# Designing a minibinder against a nucleotidyltransferase domain-containing protein

Our target is a nucleotidyltransferase domain-containing protein from a Nitrospirota bacterium.

Target sequence: MATKALKRENRPELRGFVRGVSRDLGDLLEEIILFGSAARGSLKPDSDIDVLVVLKRRSLSSSREVTRLATEMLLRYGRYLSVKIMTRRMFQNLLRLETPFMLNIRRDGKVLWKKG

Starting binder: SEAVEKFEKKFQELLEGAKERVKKMSEKGAVAMARGASKLYTHLVSLAEQEEEPNPFIRILIKVALDLLDFVLKVIKKKRAAQ

Structure prediction before any mutation:
């Protein structure tokens, strides 16, 4: 793994997002995964940062909190976090189906946070 | 309500800070900010459509995203006109 890629995982917008999501969602949060160009170490100045949030259960309340945090990160740091949310069950189902999206997560994804 | 007012004050302050930073951005940075604001706006509208009743917190975020987008587009126009 390249040193430059590790430095990108320390972006303040990512740290702020991960801290906020873990604080606000508590036991519902199972995992946060960085994917896409940021995970591959090829993030361009005008690219979004792609993030997957894996929850025990989905709710409109959790979607509101994640979106609020993404809004805050854009306003504070100027980088849009493109967040996808799914349950652990859906994550596993999509992996079994080998969708192009989940193959990319499996190949390039970097775990930013995982329930202990 | 008091919670809604506090939420709005926070995000208006964040918005004003973002506007000041946008004024100092390169054109490329401002374009990236506009794209981000546009995508956020689209996502927030979609989220609002899932609400059974109007959600004042989401409506504040939509207004903030739209105000940011409008501001950034004006800055981009000014930068291009001053070339």
């Amino acid at each position: 793994m390249a040193t430059k890629a590790l430095k990108r995982e320390n972006r303040p917008e990512l740290r702020g997002f991960v801290r906020g999501v873990s604080r606000d969602l508590g036991d519902l949060l199972e995992e946060i995964i960085l994917f896409g160009s940021a995970a591959r170490g090829s993030l361009k100045p005008d690219s979004d940062i792609d993030v997957l949030v894996v929850l025990k259960r989905r709710s409109l309340s959790s979607s509101r909190e994640v979106t609020r945090l993404a809004t805050e990160m854009l306003l504070r740091y100027g980088r849009y976090l493109s967040v996808k949310i799914m349950t652990r069950r859906m994550f596993q189902n999509l992996l079994r189906l080998e969708t192009p999206f989940m193959l990319n997560i499996r190949r390039d994804g970097k775990v930013l946070w995982k329930k202990g | 309500s008091e919670a809604v007012e506090k939420f709005e004050k926070k995000f208006q302050e964040l918005l004003e800070g973002a506007k000041e930073r946008v004024k100092k951005m390169s054109e490329k940075g401002a374009v990236a900010m506009a794209r981000g604001a546009s995508k956020l706006y689209t996502h927030l509208v979609s989220l609002a459509e899932q609400e059974e009743e109007p959600n004042p917190f989401i409506r504040i975020l939509i207004k903030v995203a739209l105000d940011l987008l409008d501001f950034v587009l004006k800055v981009i126009k000014k930068k291009r006109a001053a070339q």

Everything here is computed, not measured: the structures are models, and each change in binding is read from how a structure prediction model scores that variant's interface.

## Trial 1: G36M + F57Y

The starting design is our first parent. Gly36, in the binder's second helix, only grazes the target's Leu74 and Tyr80. Phe57, at the third helix, has no steady contact with the target. The first edit adds a long, flexible side chain; the second adds a hydroxyl to an aromatic ring.

Together they are predicted to diminish binding greatly, and the parent stays. The model no longer places the binder with confidence, so there are no new contacts to read. The old contacts don't explain so large a loss.

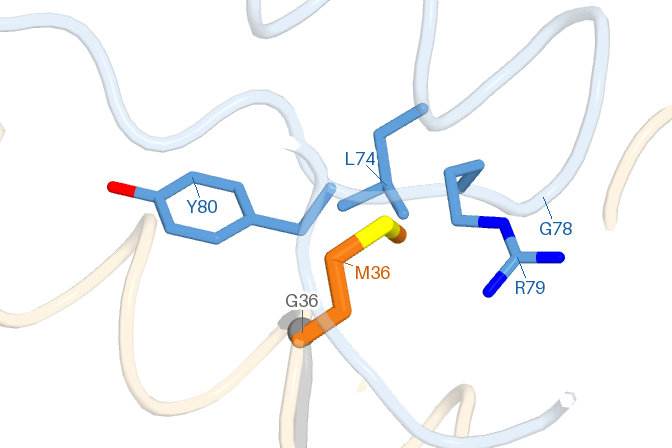
Close-up of G36M, laid onto the earlier design's pose, with the target's Leu74, Gly78, Arg79 and Tyr80; the old side chain is gray, the new one orange and the target blue. Only one of the repeated predictions is pictured each time, with dashes for its possible hydrogen bonds; the text goes by what most predictions agree on, which may be fewer bonds.

## Trial 2: L14F + V64A

Same parent. Leu14, in the first helix, packs against the target's Glu72, Leu75 and Arg76. Val64, in the third helix, also packs on Leu75. One edit enlarges a nonpolar side chain and the other trims one.

The pair is predicted to weaken binding severely, so neither edit is kept. With no reliable pose, we can only infer: a bulkier ring at 14 and a smaller methyl at 64 may both upset the fit around Leu75.

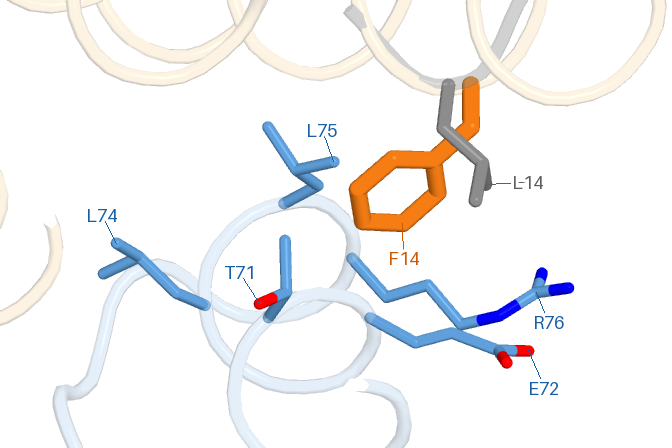
Close-up of L14F, laid onto the earlier design's pose, with the target's Thr71, Glu72, Leu74, Leu75 and Arg76.

## Trial 3: L14Q + A32L

Leu14 is edited again, this time to a polar side chain of similar length. Its partner is Ala32, in the second helix, which packs on the target's Asp46 and now becomes a larger leucine.

Predicted binding drops a long way, and the parent is unchanged. The interface isn't confidently modelled. A plausible reason is that glutamine gives up nonpolar contact with Leu75, though A32L could be just as responsible.

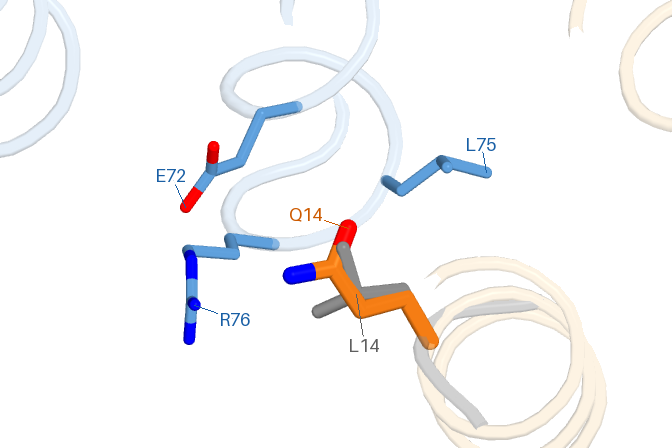
Close-up of L14Q, laid onto the earlier design's pose, with the target's Glu72, Leu75 and Arg76.

## Trial 4: L15R + L40A

Leu15 sits beside Leu14 in the first helix but makes only slight contact with the target's Leu75. Leu40, in the second helix, packs on Thr71 and Tyr80. The edits put a charge at 15 and cut 40 down to a methyl.

This combination is predicted to diminish binding by a large margin, and we keep the parent. No trustworthy set of contacts emerges. Alanine probably leaves too little nonpolar surface for Thr71 and Tyr80, but the charge at 15 isn't tested separately.

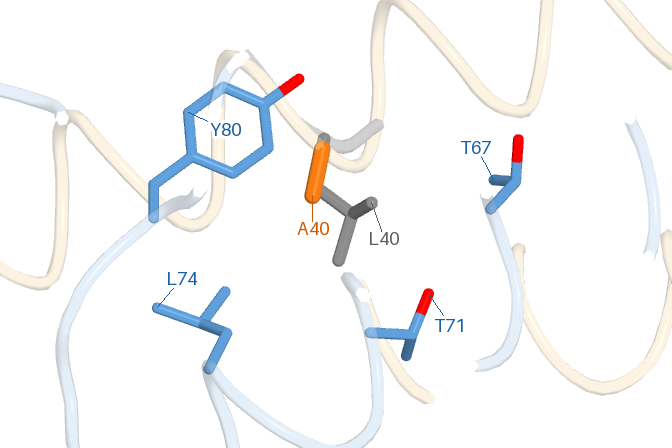
Close-up of L40A, laid onto the earlier design's pose, with the target's Thr67, Thr71, Leu74 and Tyr80.

## Trial 5: L15F + L61A

Leu15 now becomes phenylalanine. Leu61, in the third helix, packs on the target's Arg68 and Thr71, and is shortened to alanine.

Again the model expects much poorer binding, and the parent holds its place. The binder's position becomes uncertain. Losing nonpolar bulk at 61 would likely weaken its packing, while the larger ring at 15 remains a second possible cause.

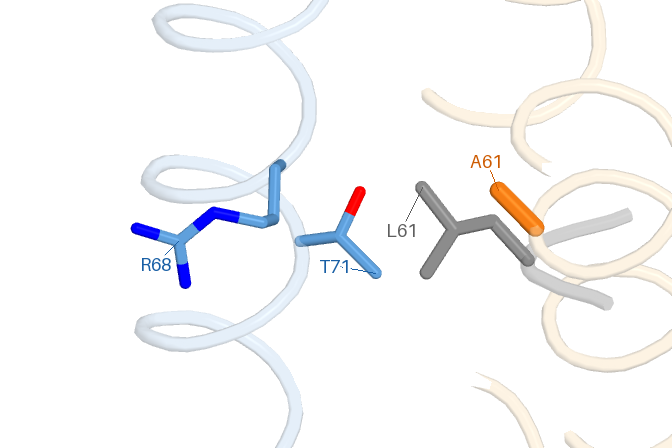
Close-up of L61A, with the target's Arg68 and Thr71.

## Trial 6: G29R + G36M

G36M returns with a different partner. The parent is still the starting design, where Gly36 grazes Leu74 and Tyr80. Gly29, earlier in the same helix, has no steady target contact, and the edit gives it a long, positively charged side chain.

This pair is predicted to boost binding, and both edits carry forward into a new parent. Arg29 hydrogen-bonds to the backbone of the target's Gly78. Met36 packs on Asp46, Leu74, Arg79 and Tyr80. Two glycines that offered no side chain now offer reach, which likely helps, though the trial can't divide the credit.

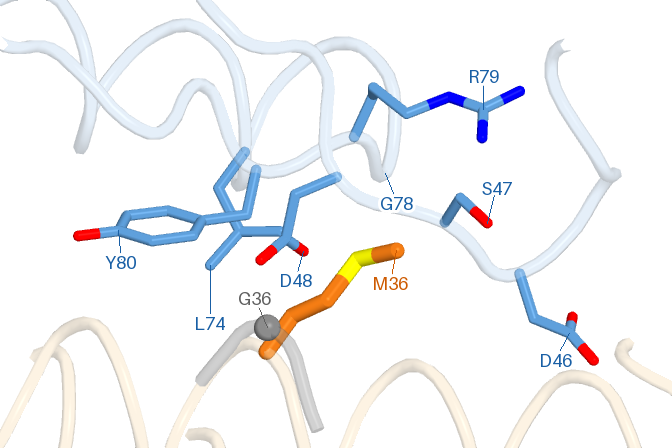
Close-up of G36M, with the target's Asp46, Ser47, Asp48, Leu74, Gly78, Arg79 and Tyr80.

## Trial 7: F7A + I58M

Working from the new parent, we turn to Phe7, near the start of the first helix, which packs on the target's Arg68. Ile58, in the third helix, packs on Arg64. The edits remove the ring at 7 and swap in a more flexible nonpolar chain at 58.

Binding is predicted to fall sharply, so both edits are dropped. No confident interface survives. Alanine is probably too small to cover Arg68 as phenylalanine does, but I58M may share the blame.

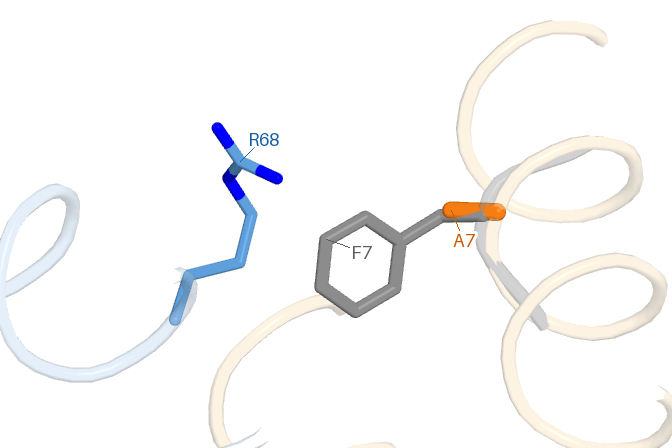
Close-up of F7A, laid onto the earlier design's pose, with the target's Arg68.

## Trial 8: R29H + A37L

Arg29, which hydrogen-bonds to the backbone of Gly78, becomes histidine. Ala37, next to Met36, makes slight contact with the target's Leu74 and becomes leucine.

The prediction is a large loss of binding, and the parent stands. The model can't settle the complex. Histidine is shorter than arginine and less reliably charged, so it may not keep the contact at Gly78; the added bulk at 37 is an alternative explanation.

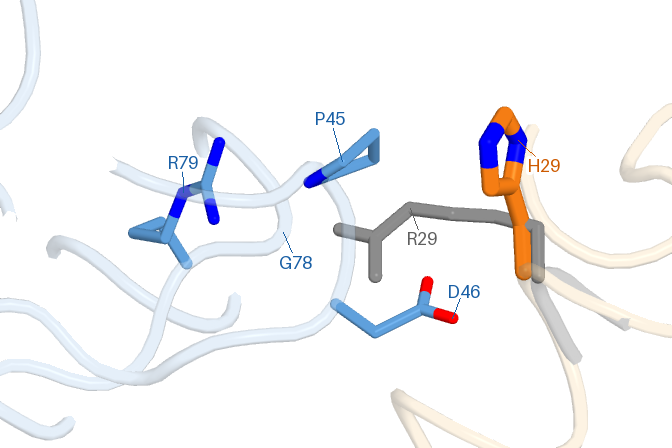
Close-up of R29H, laid onto the earlier design's pose, with the target's Pro45, Asp46, Gly78 and Arg79.

## Trial 9: L15I + R29I

Both positions are familiar. Leu15 still barely meets Leu75, and isoleucine only reshapes it. Arg29 loses its charge and its polar group altogether.

These edits are predicted to diminish binding greatly, and we return to the parent. There is no dependable pose to inspect. Isoleucine can't make a side-chain hydrogen bond to Gly78's backbone, which may contribute.

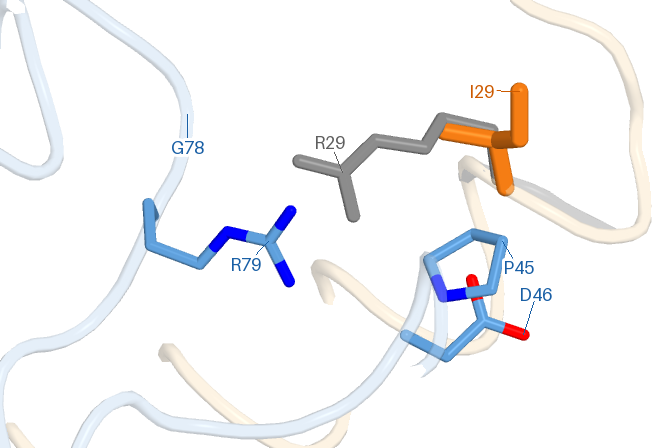
Close-up of R29I, laid onto the earlier design's pose, with the target's Pro45, Asp46, Gly78 and Arg79.

## Trial 10: A37M + L61I

Ala37, with its light touch on Leu74, becomes methionine. Leu61, packed on Arg68 and Thr71, becomes isoleucine, which has the same number of atoms but a different branching.

Predicted binding collapses by a wide margin, and the parent is kept. The new contacts can't be read with confidence. Both edits stay nonpolar, and the old contacts alone don't account for a drop this large.

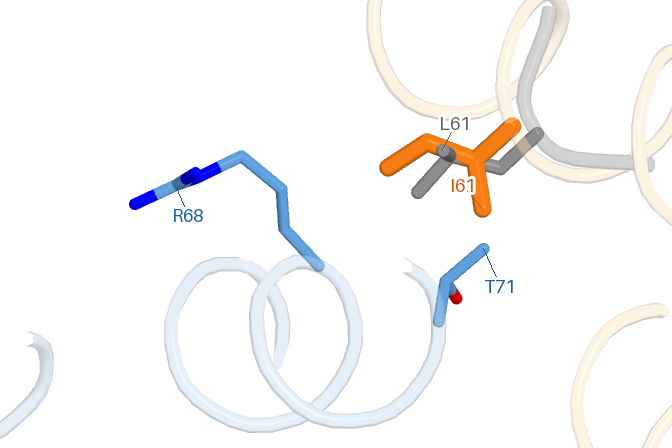
Close-up of L61I, laid onto the earlier design's pose, with the target's Arg68 and Thr71.

## Trial 11: L15Y + A18S

Here two first-helix residues near Leu75 change: Leu15, which just reaches it, becomes tyrosine, and Ala18, which packs on it, becomes serine.

The pair is predicted to be far weaker than the parent, which remains in place. The pose is lost to uncertainty. Both edits add a hydroxyl beside a nonpolar leucine, a likely poor match, but we can't say which matters more.

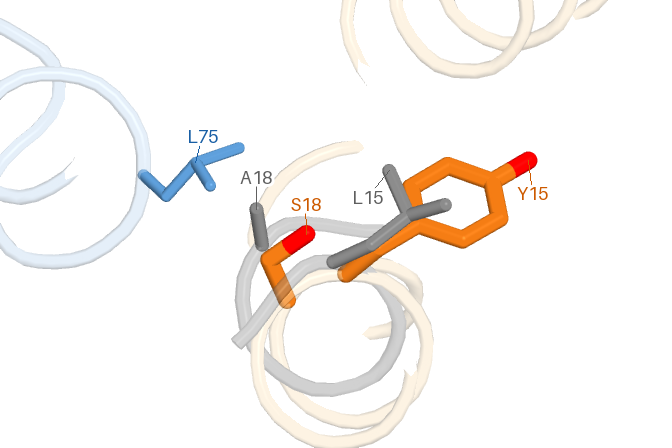
Close-up of L15Y and A18S, laid onto the earlier design's pose, with the target's Leu75.

## Trial 12: R21W + M36T

Arg21, in the first helix, hydrogen-bonds to the backbone of Leu75 and packs on Arg76. It becomes tryptophan. Met36, with its packing on Asp46, Leu74, Arg79 and Tyr80, becomes the much shorter threonine.

The model predicts a large setback, and neither edit is carried forward. No new interface can be trusted. Threonine probably can't span the surface methionine covers, though replacing Arg21 could be equally costly.

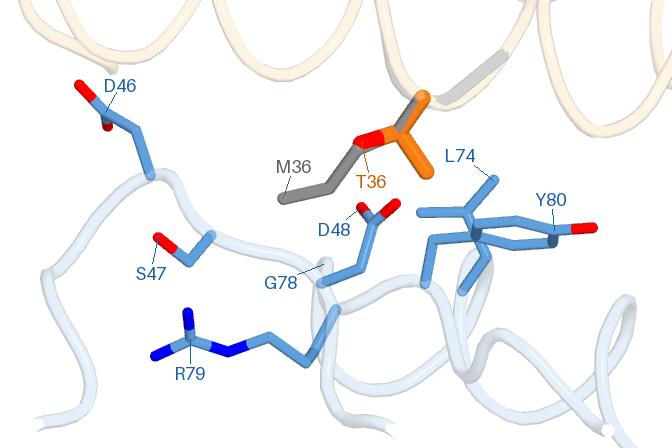
Close-up of M36T, laid onto the earlier design's pose, with the target's Asp46, Ser47, Asp48, Leu74, Gly78, Arg79 and Tyr80.

## Trial 13: L14M + R29G

Leu14, packed on Glu72, Leu75 and Arg76, becomes methionine, a fairly close nonpolar relative. Arg29 goes back to the glycine of the starting design.

Together they are predicted to diminish binding severely, and the parent persists. Contacts are again unresolved. Glycine has no side chain to reach Gly78, but that can't be the whole story, since the starting design also has Gly29 and is modelled confidently.

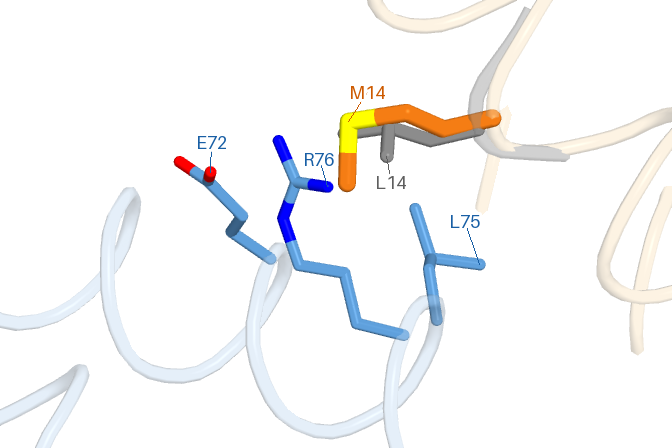
Close-up of L14M, laid onto the earlier design's pose, with the target's Glu72, Leu75 and Arg76.

## Trial 14: L14Y + L47Y

Two leucines become tyrosines. Leu14 keeps its usual neighbors, and Leu47, in the second helix, packs on the target's Ser63, Arg64 and Thr67.

Binding is predicted to suffer heavily, so we stay with the parent. The model offers no firm placement. Two larger, more polar side chains may not fit where compact leucines did.

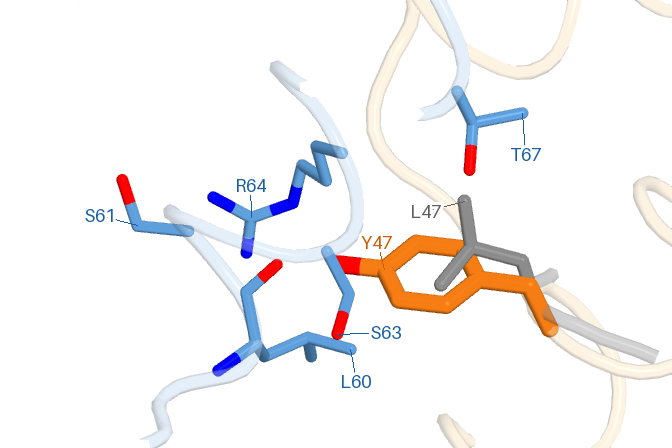
Close-up of L47Y, laid onto the earlier design's pose, with the target's Leu60, Ser61, Ser63, Arg64 and Thr67.

## Trial 15: M36L + Q50M

Met36 becomes leucine, nonpolar but shorter. Gln50, near the end of the second helix, packs on the target's Leu60 and becomes methionine.

The outcome is another large predicted loss, and the parent goes on unchanged. No confident contacts replace the old ones. Leucine may reach less far than methionine, yet the contacts don't really explain the size of the drop.

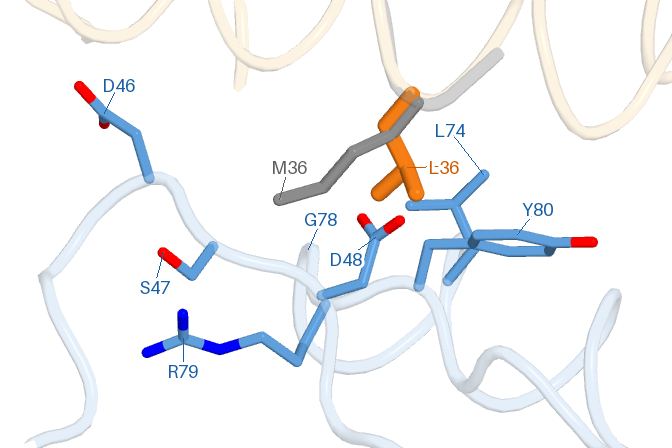
Close-up of M36L, laid onto the earlier design's pose, with the target's Asp46, Ser47, Asp48, Leu74, Gly78, Arg79 and Tyr80.

## Trial 16: I58T + L66K

Ile58, packed on the target's Arg64, becomes the smaller, polar threonine. Leu66, also in the third helix, has no steady target contact and becomes lysine.

This pair is predicted to boost binding, and both edits join the parent. Thr58 now hydrogen-bonds to Arg64, and the binder's Asn55 packs there too. Lys66 still has no steady contact. Some packing disappears: Leu47 from Ser63 and Thr67, and Glu51 from Leu60. A polar partner for Arg64 may help, but L66K came along, so the gain isn't isolated.

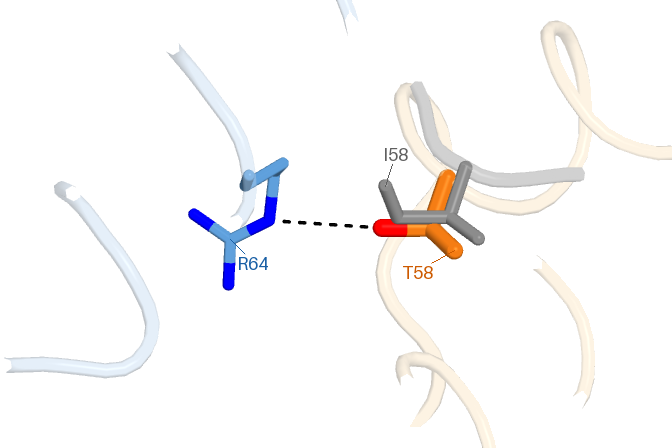
Close-up of I58T, with the target's Arg64.

## Trial 17: F7M + M36K

From this newer parent, Phe7, still on Arg68, becomes methionine. Met36, on Asp46, Leu74, Arg79 and Tyr80, becomes lysine.

Predicted binding is essentially level with the parent, which we retain. Met7 still packs on Arg68. Lys36 forms a salt bridge with Asp46 and hydrogen-bonds to Gly78's backbone, but gives up Arg79. Elsewhere, Arg21 gains a bond to Arg76's backbone, while Arg29 loses its bond to Gly78's and Leu68 its packing on Leu74. Gains and losses plausibly offset.

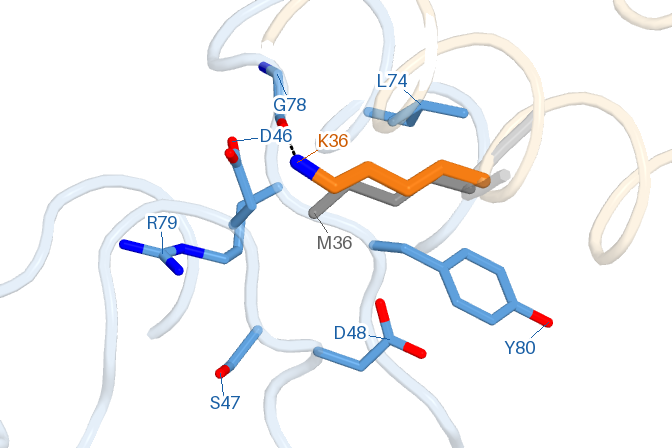
Close-up of M36K, with the target's Asp46, Ser47, Asp48, Leu74, Gly78, Arg79 and Tyr80.

## Trial 18: R29H + K39N

In this parent, Arg29 has both a salt bridge with Asp46 and its hydrogen bond to Gly78's backbone. It becomes histidine. Lys39, in the same helix, forms a salt bridge with Asp48 and packs on Tyr80; it becomes asparagine.

The edits are predicted to diminish binding greatly, and the parent survives. The complex is no longer confidently placed. Neutral asparagine can't form Lys39's salt bridge, a likely cost, with R29H a possible second one.

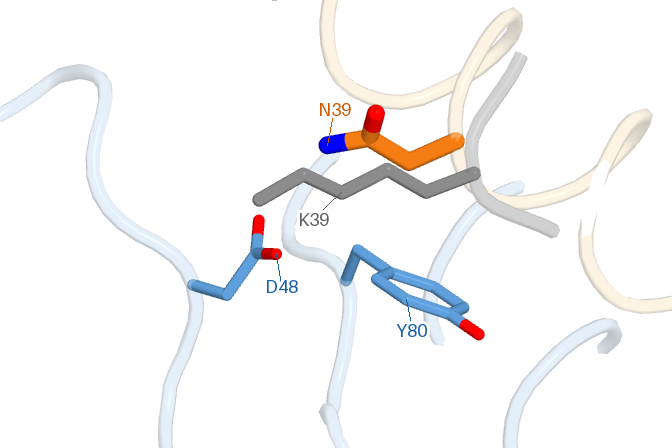
Close-up of K39N, with the target's Asp48 and Tyr80.

## Trial 19: K28E + F57Y

Lys28, beside Arg29, lies near the target's Asp46 with little real contact, and its charge is reversed. F57Y returns; in this parent, Phe57 just touches Arg64.

There is no meaningful predicted change, so the parent is kept. Glu28 places a negative charge near negatively charged Asp46, an unfavorable pairing on its own. Tyr57 touches Arg64 as lightly as before, and Arg21 gains a hydrogen bond to Arg76's backbone, which may compensate.

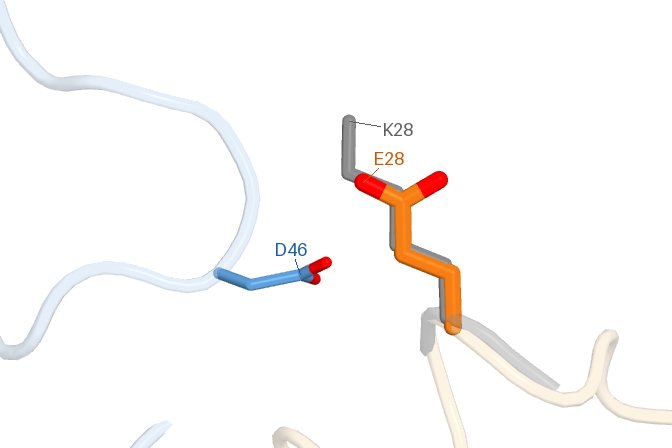
Close-up of K28E, with the target's Asp46.

## The final design

The best design is the parent that came out of trial 16, carrying G29R + G36M + I58T + L66K. It is predicted to bind far better than the starting design.

Final binder: SEAVEKFEKKFQELLEGAKERVKKMSEKRAVAMARMASKLYTHLVSLAEQEEEPNPFTRILIKVAKDLLDFVLKVIKKKRAAQ

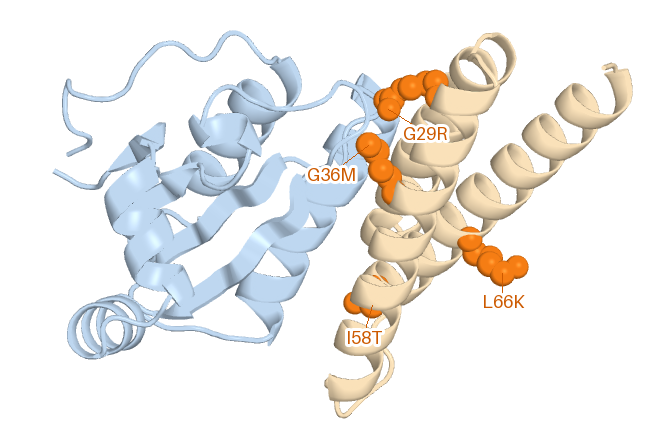
The whole final complex, with the target pale blue, the binder pale orange and the side chains that differ from the start shown as orange spheres.

## What this target wants from a binder

The predictions favor a nonpolar center with charged and polar contacts around it. At the center, Leu14, Ala18 and Val64 meet the target's Leu75, while Phe11, Leu40 and Leu61 cover Thr71 and its neighbors. Keep compact nonpolar side chains at 14, 18, 40, 61 and 64. Every edit tried there came with a large predicted loss, but always alongside another edit, so the evidence is consistent rather than conclusive.

Around the target's acidic loop, positive charge fits well. Arg29 pairs with Asp46, Arg35 and Lys39 with Asp48. Histidine, isoleucine and glycine at 29 all accompanied large losses, as did asparagine at 39. Position 36 wants length: methionine is in the best design, and lysine held level in its one trial, while the shorter threonine and leucine appeared in losing pairs.

At the target's Arg64, Glu51 offers opposite charge and Thr58 a hydrogen bond. Position 7 should cover Arg68 with a sizable nonpolar side chain; phenylalanine and methionine both do so in confident models.

Be careful, too, with residues that hardly touch the target. Edits at Leu15 and Ala37 always accompanied large losses, perhaps because those residues support the binder's own fold. And partners matter: G36M and F57Y fell together in trial 1, yet G36M appears in a winning pair and F57Y in a neutral one. The next useful step is to test these edits singly.